Engineer: The target is a bacterial protein with a HicB-like antitoxin domain, and the site spans helix, strand and loop. The binder is a nanobody, numbered sequentially along its chain.

Target: MIDLPYSLVIEATEDPTFFGFYSPELEGFTGVGHSVEDCLYQARWGMREHVELLRGRSLPVPPESPDPVVTLRNESRPSVA

Starting nanobody: EVQLLESGGGEVQPGGSLRLSCAASGFTFRRYAMSWYRQAPGKQREWVSTIFVLGRTKYAESVKGRFTISRDNAKNTLYLQMSSLRAEDTAVYYCAKAKYWYSWLIQDPDFQYWGQGTLVTVKP

A model of the two together, with the target as the first chain:
Amino acid sequence: MIDLPYSLVIEATEDPTFFGFYSPELEGFTGVGHSVEDCLYQARWGMREHVELLRGRSLPVPPESPDPVVTLRNESRPSVA
Amino acid sequence: EVQLLESGGGEVQPGGSLRLSCAASGFTFRRYAMSWYRQAPGKQREWVSTIFVLGRTKYAESVKGRFTISRDNAKNTLYLQMSSLRAEDTAVYYCAKAKYWYSWLIQDPDFQYWGQGTLVTVKP
């Protein structure tokens, strides 16, 4: 069972100990980890903190995903503008 | 402590190019989104561009296609390549570090650390 409030994309790099992540449902949420498992750990905490930051600024909080998905893929270069 | 030192500003003719650099220290550079902002005389500071931790980029509409943000994590350095410069690009350009590693809020100056700025002047 995936225990995240939102979907997560984890991106692998040429460095086997460096991964990035973001959520397609939480604009502005991002992070890095040293493994897939570390990214999942960091993302669970980071998503909660990001949502609290949005609330503290009276910014819209997206509804939680009813079926969050974790995707692992290779990094894109250059990524989104 | 977070330190951001911009350089590379100067005078340039319209249509010209400049490359700005920002030397960063006091934090784990590769962990944070980094941004450029600018402030023209008499105006509020405005967001120009952001580069995320794995190199995704976003640009203000007014600079898309003319400016390129990049980073070198090995050198702890952020760059802004500016081309096709116009008089309206005249401003002090600021390097900015996101306050929190888990969140980037593009146009919220309260969630950024700032450098001292470097002046870019595009002659009329």
């Amino acid at each position: 069972m995936i225990d995240l409030p939102y979907s997560l994309v984890i991106e692998a790099t040429e460095d086997p100990t460096f991964f990035g992540f973001y959520s397609p449902e939480l604009e502005g949420f991002t992070g890095v980890g040293h493994s897939v498992e570390d990214c999942l750990y960091q993302a669970r905490w980071g998503m909660r903190e990001h949502v609290e930051l949005l609330r503290g600024r009276s910014l819209p909080v997206p509804p939680e995903s009813p079926d969050p998905v974790v995707t692992l893929r290779n990094e894109s270069r250059p990524s989104v503008a | 402590e977070v330190q951001l030192l911009e350089s590379g500003g100067g005078e340039v003719q319209p249509g010209g190019s400049l490359r700005l650099s920002c030397a960063a220290s006091g934090f784990t550079f590769r962990r944070y989104a980094m941004s450029w902002y600018r402030q023209a005389p008499g105006k509020q500071r405005e967001w120009v561009s952001t580069i995320f931790v794995l190199g995704r980029t976003k640009y203000a509409e007014s600079v898309k296609g003319r400016f390129t943000i990049s980073r070198d994590n090995a050198k702890n350095t952020l760059y802004l390549q500016m081309s096709s410069l116009r008089a309206e690009d005249t401003a002090v350009y600021y390097c900015a570090k996101a306050k929190y590693w888990y969140s980037w809020l593009i146009q919220d100056p309260d969630f950024q650390y700032w450098g001292q700025g470097t002046l870019v002047t595009v002659k009329p």

Analyst: Every structure and outcome here is a computed prediction, untested by experiment.

Engineer: Binder Tyr102, in CDR3, pairs backbones with target Thr30 and lies against helical Trp45, Gly46, Glu49 and His50. Would ordering Y102L give me a better binder?

Analyst: No, a worse one is predicted, with no reliable pose. Leucine probably cannot cover the helix as the ring does.

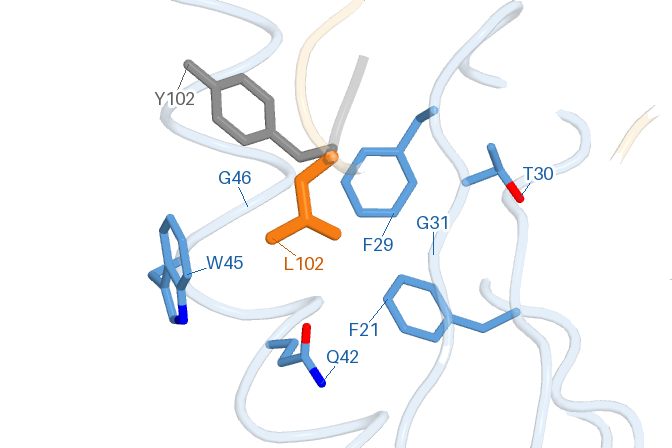
Y102L near target Thr30, Trp45 and Gly46, with the old side chain gray, the new orange and target residues blue. Throughout, dashed lines are the polar contacts of just the one model drawn; the text counts only contacts that most of the models share.

Engineer: Binder Lys58, in CDR2, forms a salt bridge with target Glu27. True or false: K58R with Y102V weakens binding.

Analyst: True, as modelled, and the placement becomes uncertain. Arginine keeps the charge, so I suspect the missing ring, though the effects aren't separated.

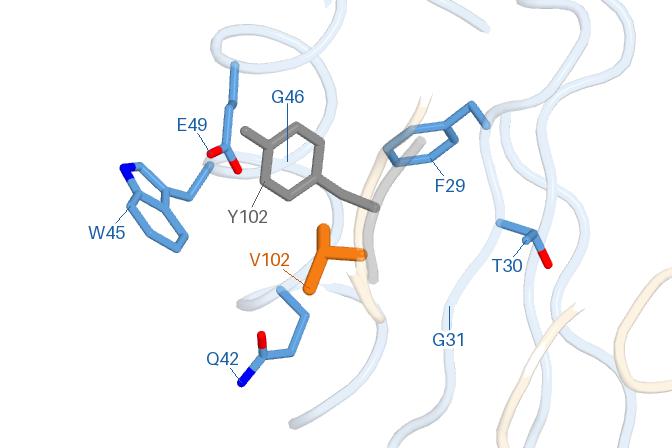
Y102V beside target Thr30, Trp45 and Glu49.

Engineer: Binder Leu105, in CDR3, only grazes target Leu54 and Leu59. Does L105G with Y102L improve binding?

Analyst: No, predicted binding worsens, and no clear pose emerges. Y102L already hurts alone, and a flexible glycine doesn't rescue it.

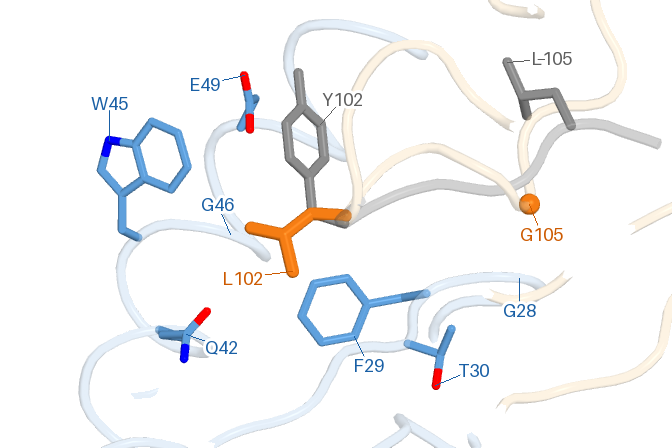
Y102L and L105G with target Gly28, Thr30 and Trp45.

Engineer: Binder Phe111, in CDR3, rests on the target's helical Leu53 and Arg57. Should F111V be considered a downgrade from the running best?

Analyst: Yes, a large predicted downgrade, without a dependable pose. Valine is probably too short to span the leucine and the arginine's hydrocarbon stem.

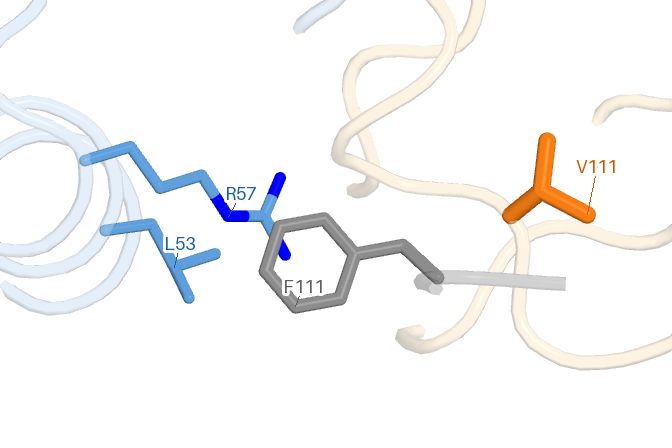
F111V facing target Leu53 and Arg57.

Engineer: Binder Arg31, in CDR1, touches target Val32 and hydrogen-bonds to Gln42, while binder Thr57, in CDR2, pairs backbones with target Ala81. Is R31W with T57W worth pursuing?

Analyst: No, it is expected to bind worse. Its contacts are unresolved, so a lost hydrogen bond and excess bulk are only guesses.

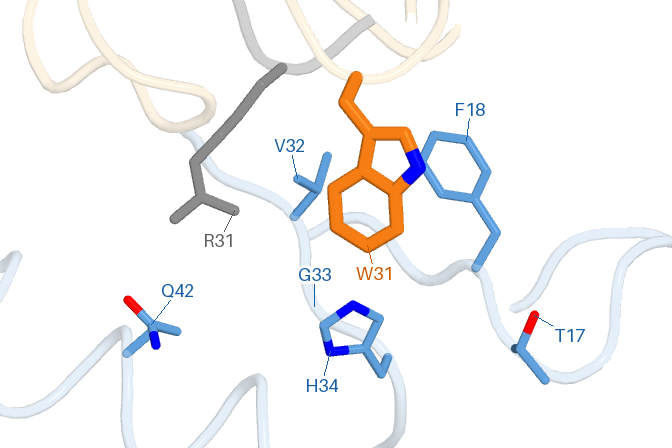
R31W near target Phe18, Val32 and Gln42.

Engineer: Back at the binder's lightly engaged Leu105, would ordering L105Y give me a better binder?

Analyst: No, an equivalent one is predicted, so it isn't kept. The tyrosine skims target Gly28, and binder Tyr102 gains contact with target Phe29. The new ring apparently buries too little to matter.

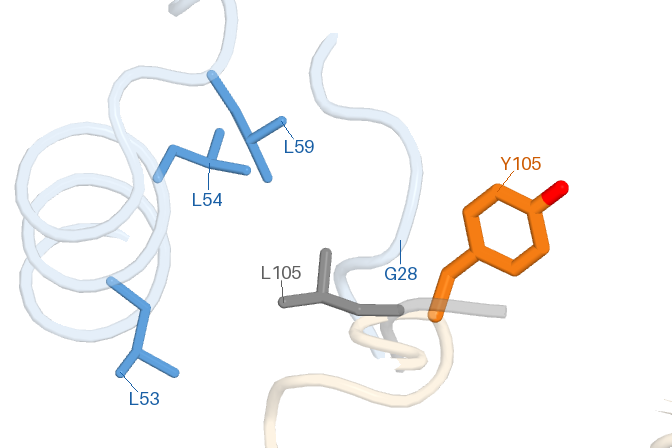
L105Y with target Gly28, Leu54 and Leu59.

Engineer: Binder Arg56, in CDR2, forms a salt bridge with target Glu11 and a hydrogen bond with Tyr22. Binder Trp101, in CDR3, lies on target Gly31, Gln42 and Trp45. True or false: R56Y with W101Y weakens binding.

Analyst: True, it becomes far weaker in the prediction, with no settled pose. Losing the charge and shrinking the ring could both contribute.

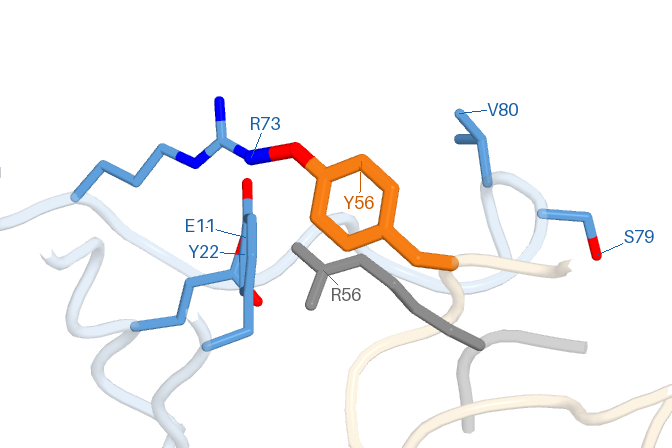
R56Y near target Glu11, Tyr22 and Ser79.

Engineer: Binder Ser103, in CDR3, hydrogen-bonds to target His50. Does S103L improve binding alongside W101F?

Analyst: No, modelled binding is worse and the pose doubtful. Leucine lacks a hydroxyl for that bond, and phenylalanine covers less than tryptophan, so either may be responsible.

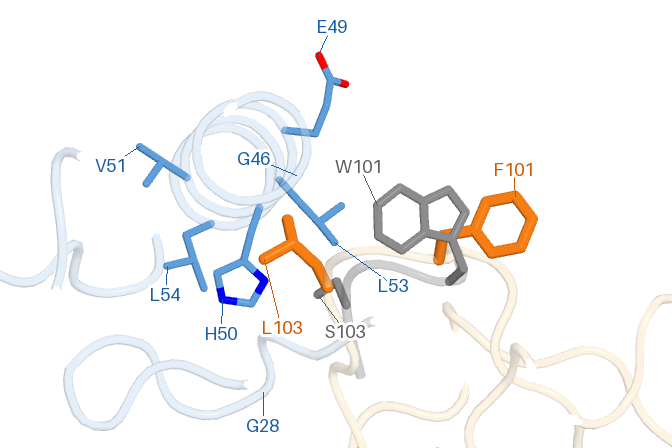
W101F and S103L laid onto the earlier design's pose, near target Glu49, His50 and Leu53.

Engineer: Is R56L alone, replacing the partner of target Glu11 and Tyr22, a downgrade?

Analyst: Yes, a predicted downgrade, with no trustworthy placement. That suggests this acidic, polar spot prefers a positive hydrogen-bond donor to a hydrocarbon.

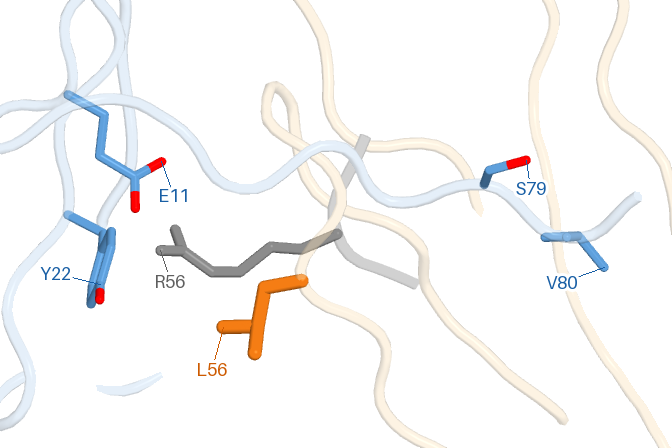
R56L beside target Glu11 and Tyr22.

Engineer: Binder Arg30, in CDR1, leans on target Phe18, and binder Thr57 has its backbone bond to target Ala81. Is R30L with T57Y worth pursuing?

Analyst: Not for binding, which is predicted to stay about the same. Leucine still meets target Phe18, while the tyrosine finds no lasting partner. Hydrocarbon contact may suffice at binder position 30, and the backbone bond looks dispensable. The starting design remains the running best.

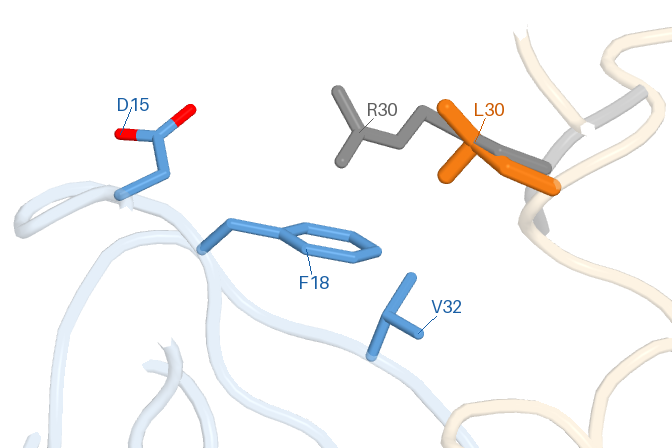
R30L near target Asp15, Phe18 and Val32.

Engineer: Binder Val53, in CDR2, touches Val32 on a target strand. Would ordering V53P give me a better binder?

Analyst: Yes, a better one is predicted, and it becomes the running best. Proline touches the same valine, so that contact doesn't explain the gain. Its ring restricts the backbone and may hold the loop in a suitable shape.

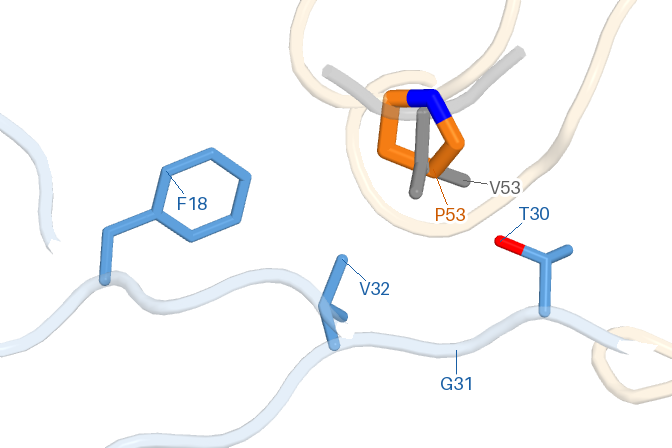
V53P beside target Thr30, Gly31 and Val32.

Engineer: In that design, binder Arg30, Phe52 and Pro53 touch target Phe18, Thr30 and Val32, respectively. True or false: combining R30Y, F52R and P53E weakens binding.

Analyst: True, computed binding weakens. The tyrosine keeps target Phe18, the arginine forms a salt bridge with target Glu11, and both arginine and glutamate hydrogen-bond to target Thr30. However, binder Trp101 loses target Phe21 and Gly31, and binder Tyr102 loses target His50. The new polar bonds may not repay the lost packing and the cost of stripping water from charges.

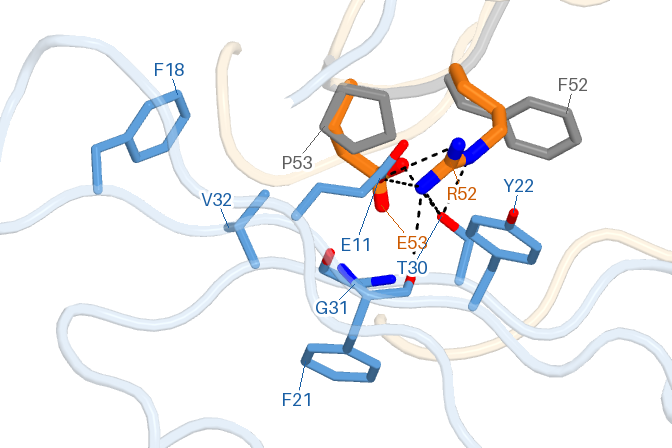
P53E and F52R among target Glu11, Tyr22, Thr30 and Val32.

Engineer: Binder Trp101 sits against target Phe21, Gly31, Gln42 and Trp45, and binder Ser103 bonds to target His50. Binder Trp104 pairs backbones with target Gly28 and touches Thr30. Do W101K, S103T and W104A together improve binding?

Analyst: Yes, by a large predicted margin, making this the running best. The lysine only brushes the target, threonine keeps the bond to target His50 and reaches Leu53, and alanine keeps the backbone pairing. Target Gln42 now hydrogen-bonds to binder Tyr102 instead of Arg31. Removing bulk may let CDR3 settle, but this design alone can't say which substitution helps.

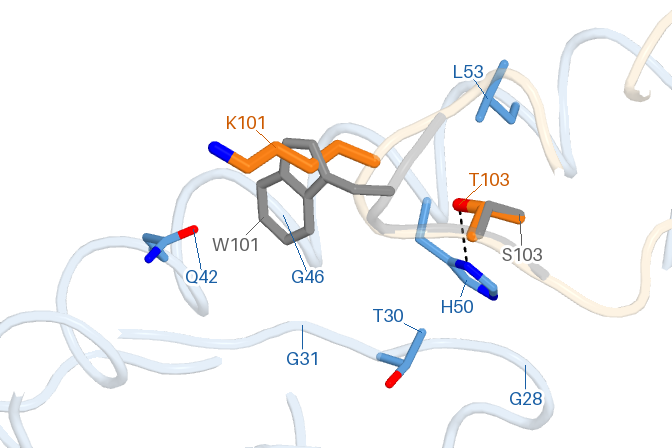
W101K and S103T with target Thr30, Gln42, His50 and Leu53.

Engineer: Binder Arg31 touches target Val32, binder Tyr100 in CDR3 touches target Leu53, and binder Ala104 bonds to target Gly28. Is combining R31Y, Y100I and A104K a downgrade from the running best?

Analyst: Yes, a steep one in the prediction, leaving no credible pose. Lysine might crowd the backbone pairing, but the other substitutions could matter as much.

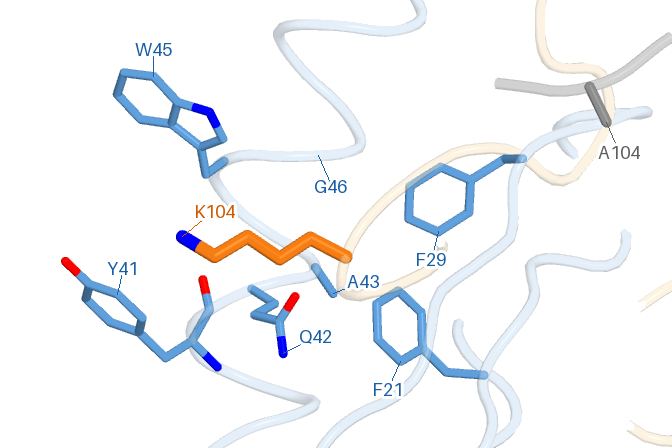
A104K laid onto the earlier design's pose, with target Phe21, Phe29, Gln42 and Trp45.

Engineer: Binder Tyr102 now nestles among target Phe21, Phe29, Gln42, Trp45 and Gly46. Binder Asp108, in CDR3, forms a salt bridge with target Arg57. Is Y102L with D108E worth pursuing?

Analyst: No, it is expected to bind far worse. Leucine retains only target Phe21 and the Thr30 backbone bond, and binder Leu105 and Ile106 also lose contacts. Glutamate drops the salt bridge despite having the same charge, perhaps because its extra length spoils the geometry.

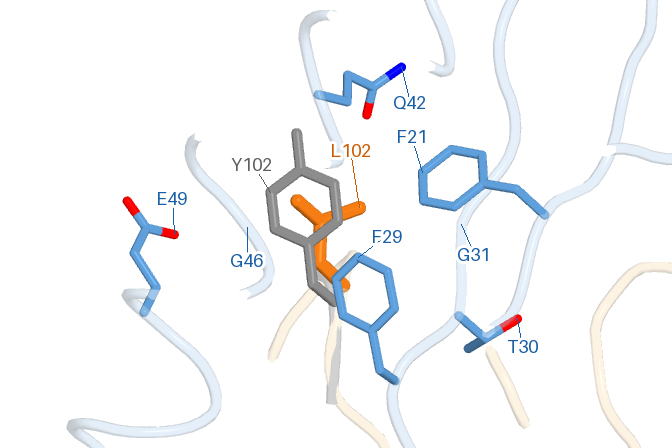
Y102L among target Phe21, Phe29, Thr30 and Gln42.

Engineer: Binder Lys101 just skims target Thr30, Gln42 and Glu49, while binder Thr103 meets target His50 and Leu53. Would ordering K101W with T103S give me a better binder?

Analyst: Yes, a better one as modelled, and the new running best. Tryptophan covers target Phe21, Thr30, Gly31, Gln42 and Trp45, plausibly filling space that lysine leaves open, and serine keeps the bond to target His50. These reversions also isolate W104A, now the only difference from the V53P design, so it accounts for the large gain over that design.

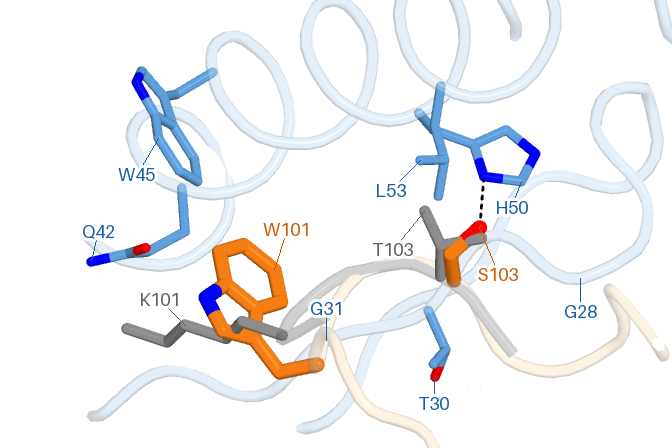
K101W and T103S with target Gly31, Gln42, Trp45 and His50.

Engineer: Binder Phe52 lies on target Gly28 and Thr30, binder Thr57 now has no stable partner, and binder Tyr100 meets target Leu53. True or false: combining F52Y, T57A and Y100T weakens binding.

Analyst: True, weaker binding is predicted. The new tyrosine touches target Tyr22 and Thr30 and bonds to the Gly28 backbone, while alanine stays unengaged. Threonine hardly reaches target Leu53, and binder Trp101 loses target Thr30. Lost packing may outweigh the added bond.

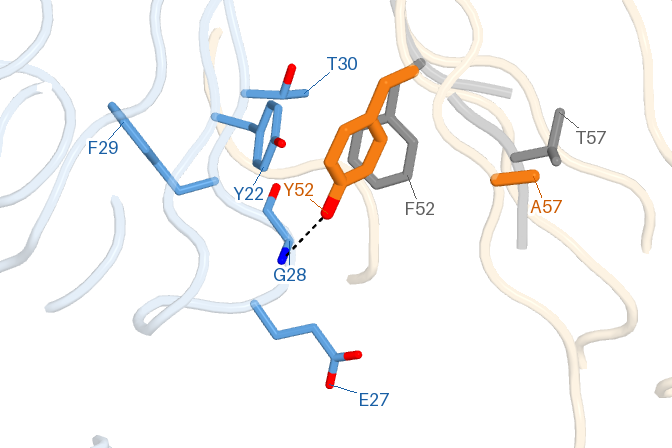
F52Y and T57A with target Tyr22, Gly28 and Thr30.

Engineer: Which design is best overall?

Analyst: The one carrying V53P and W104A. It is predicted to bind far better than the start, with a confidently modelled interface.

Its sequence: EVQLLESGGGEVQPGGSLRLSCAASGFTFRRYAMSWYRQAPGKQREWVSTIFPLGRTKYAESVKGRFTISRDNAKNTLYLQMSSLRAEDTAVYYCAKAKYWYSALIQDPDFQYWGQGTLVTVKP

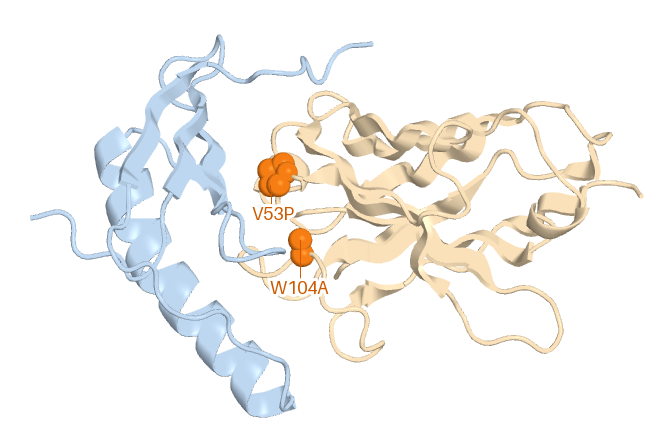
The whole final complex, with the target pale blue, the binder pale orange and the changed side chains, Pro53 and Ala104, as orange spheres.

Engineer: What does this target want from a binder?

Analyst: The predictions favor a CDR3 that pairs backbones with target Gly28 and Thr30 and sets aromatic rings against the helical surface. Binder Trp101 and Tyr102 gather around target Trp45, and binder Tyr100 and Phe111 cover target Leu53. On the binder, they also favor a small alanine at 104, proline at 53 and a small hydroxyl side chain at 103 for target His50.

Binder Lys58 and Asp108 complement target Glu27 and Arg57. Binder Arg56 also looks worth keeping, although in the final model it rests on target Tyr22 without its earlier salt bridge.

The predictions discourage aliphatic replacements at binder positions 102 and 111, leucine at 56 and tryptophan at 104. Less certainly, since those substitutions come in groups, they also discourage charges at 52 and 53 and a longer acid at 108.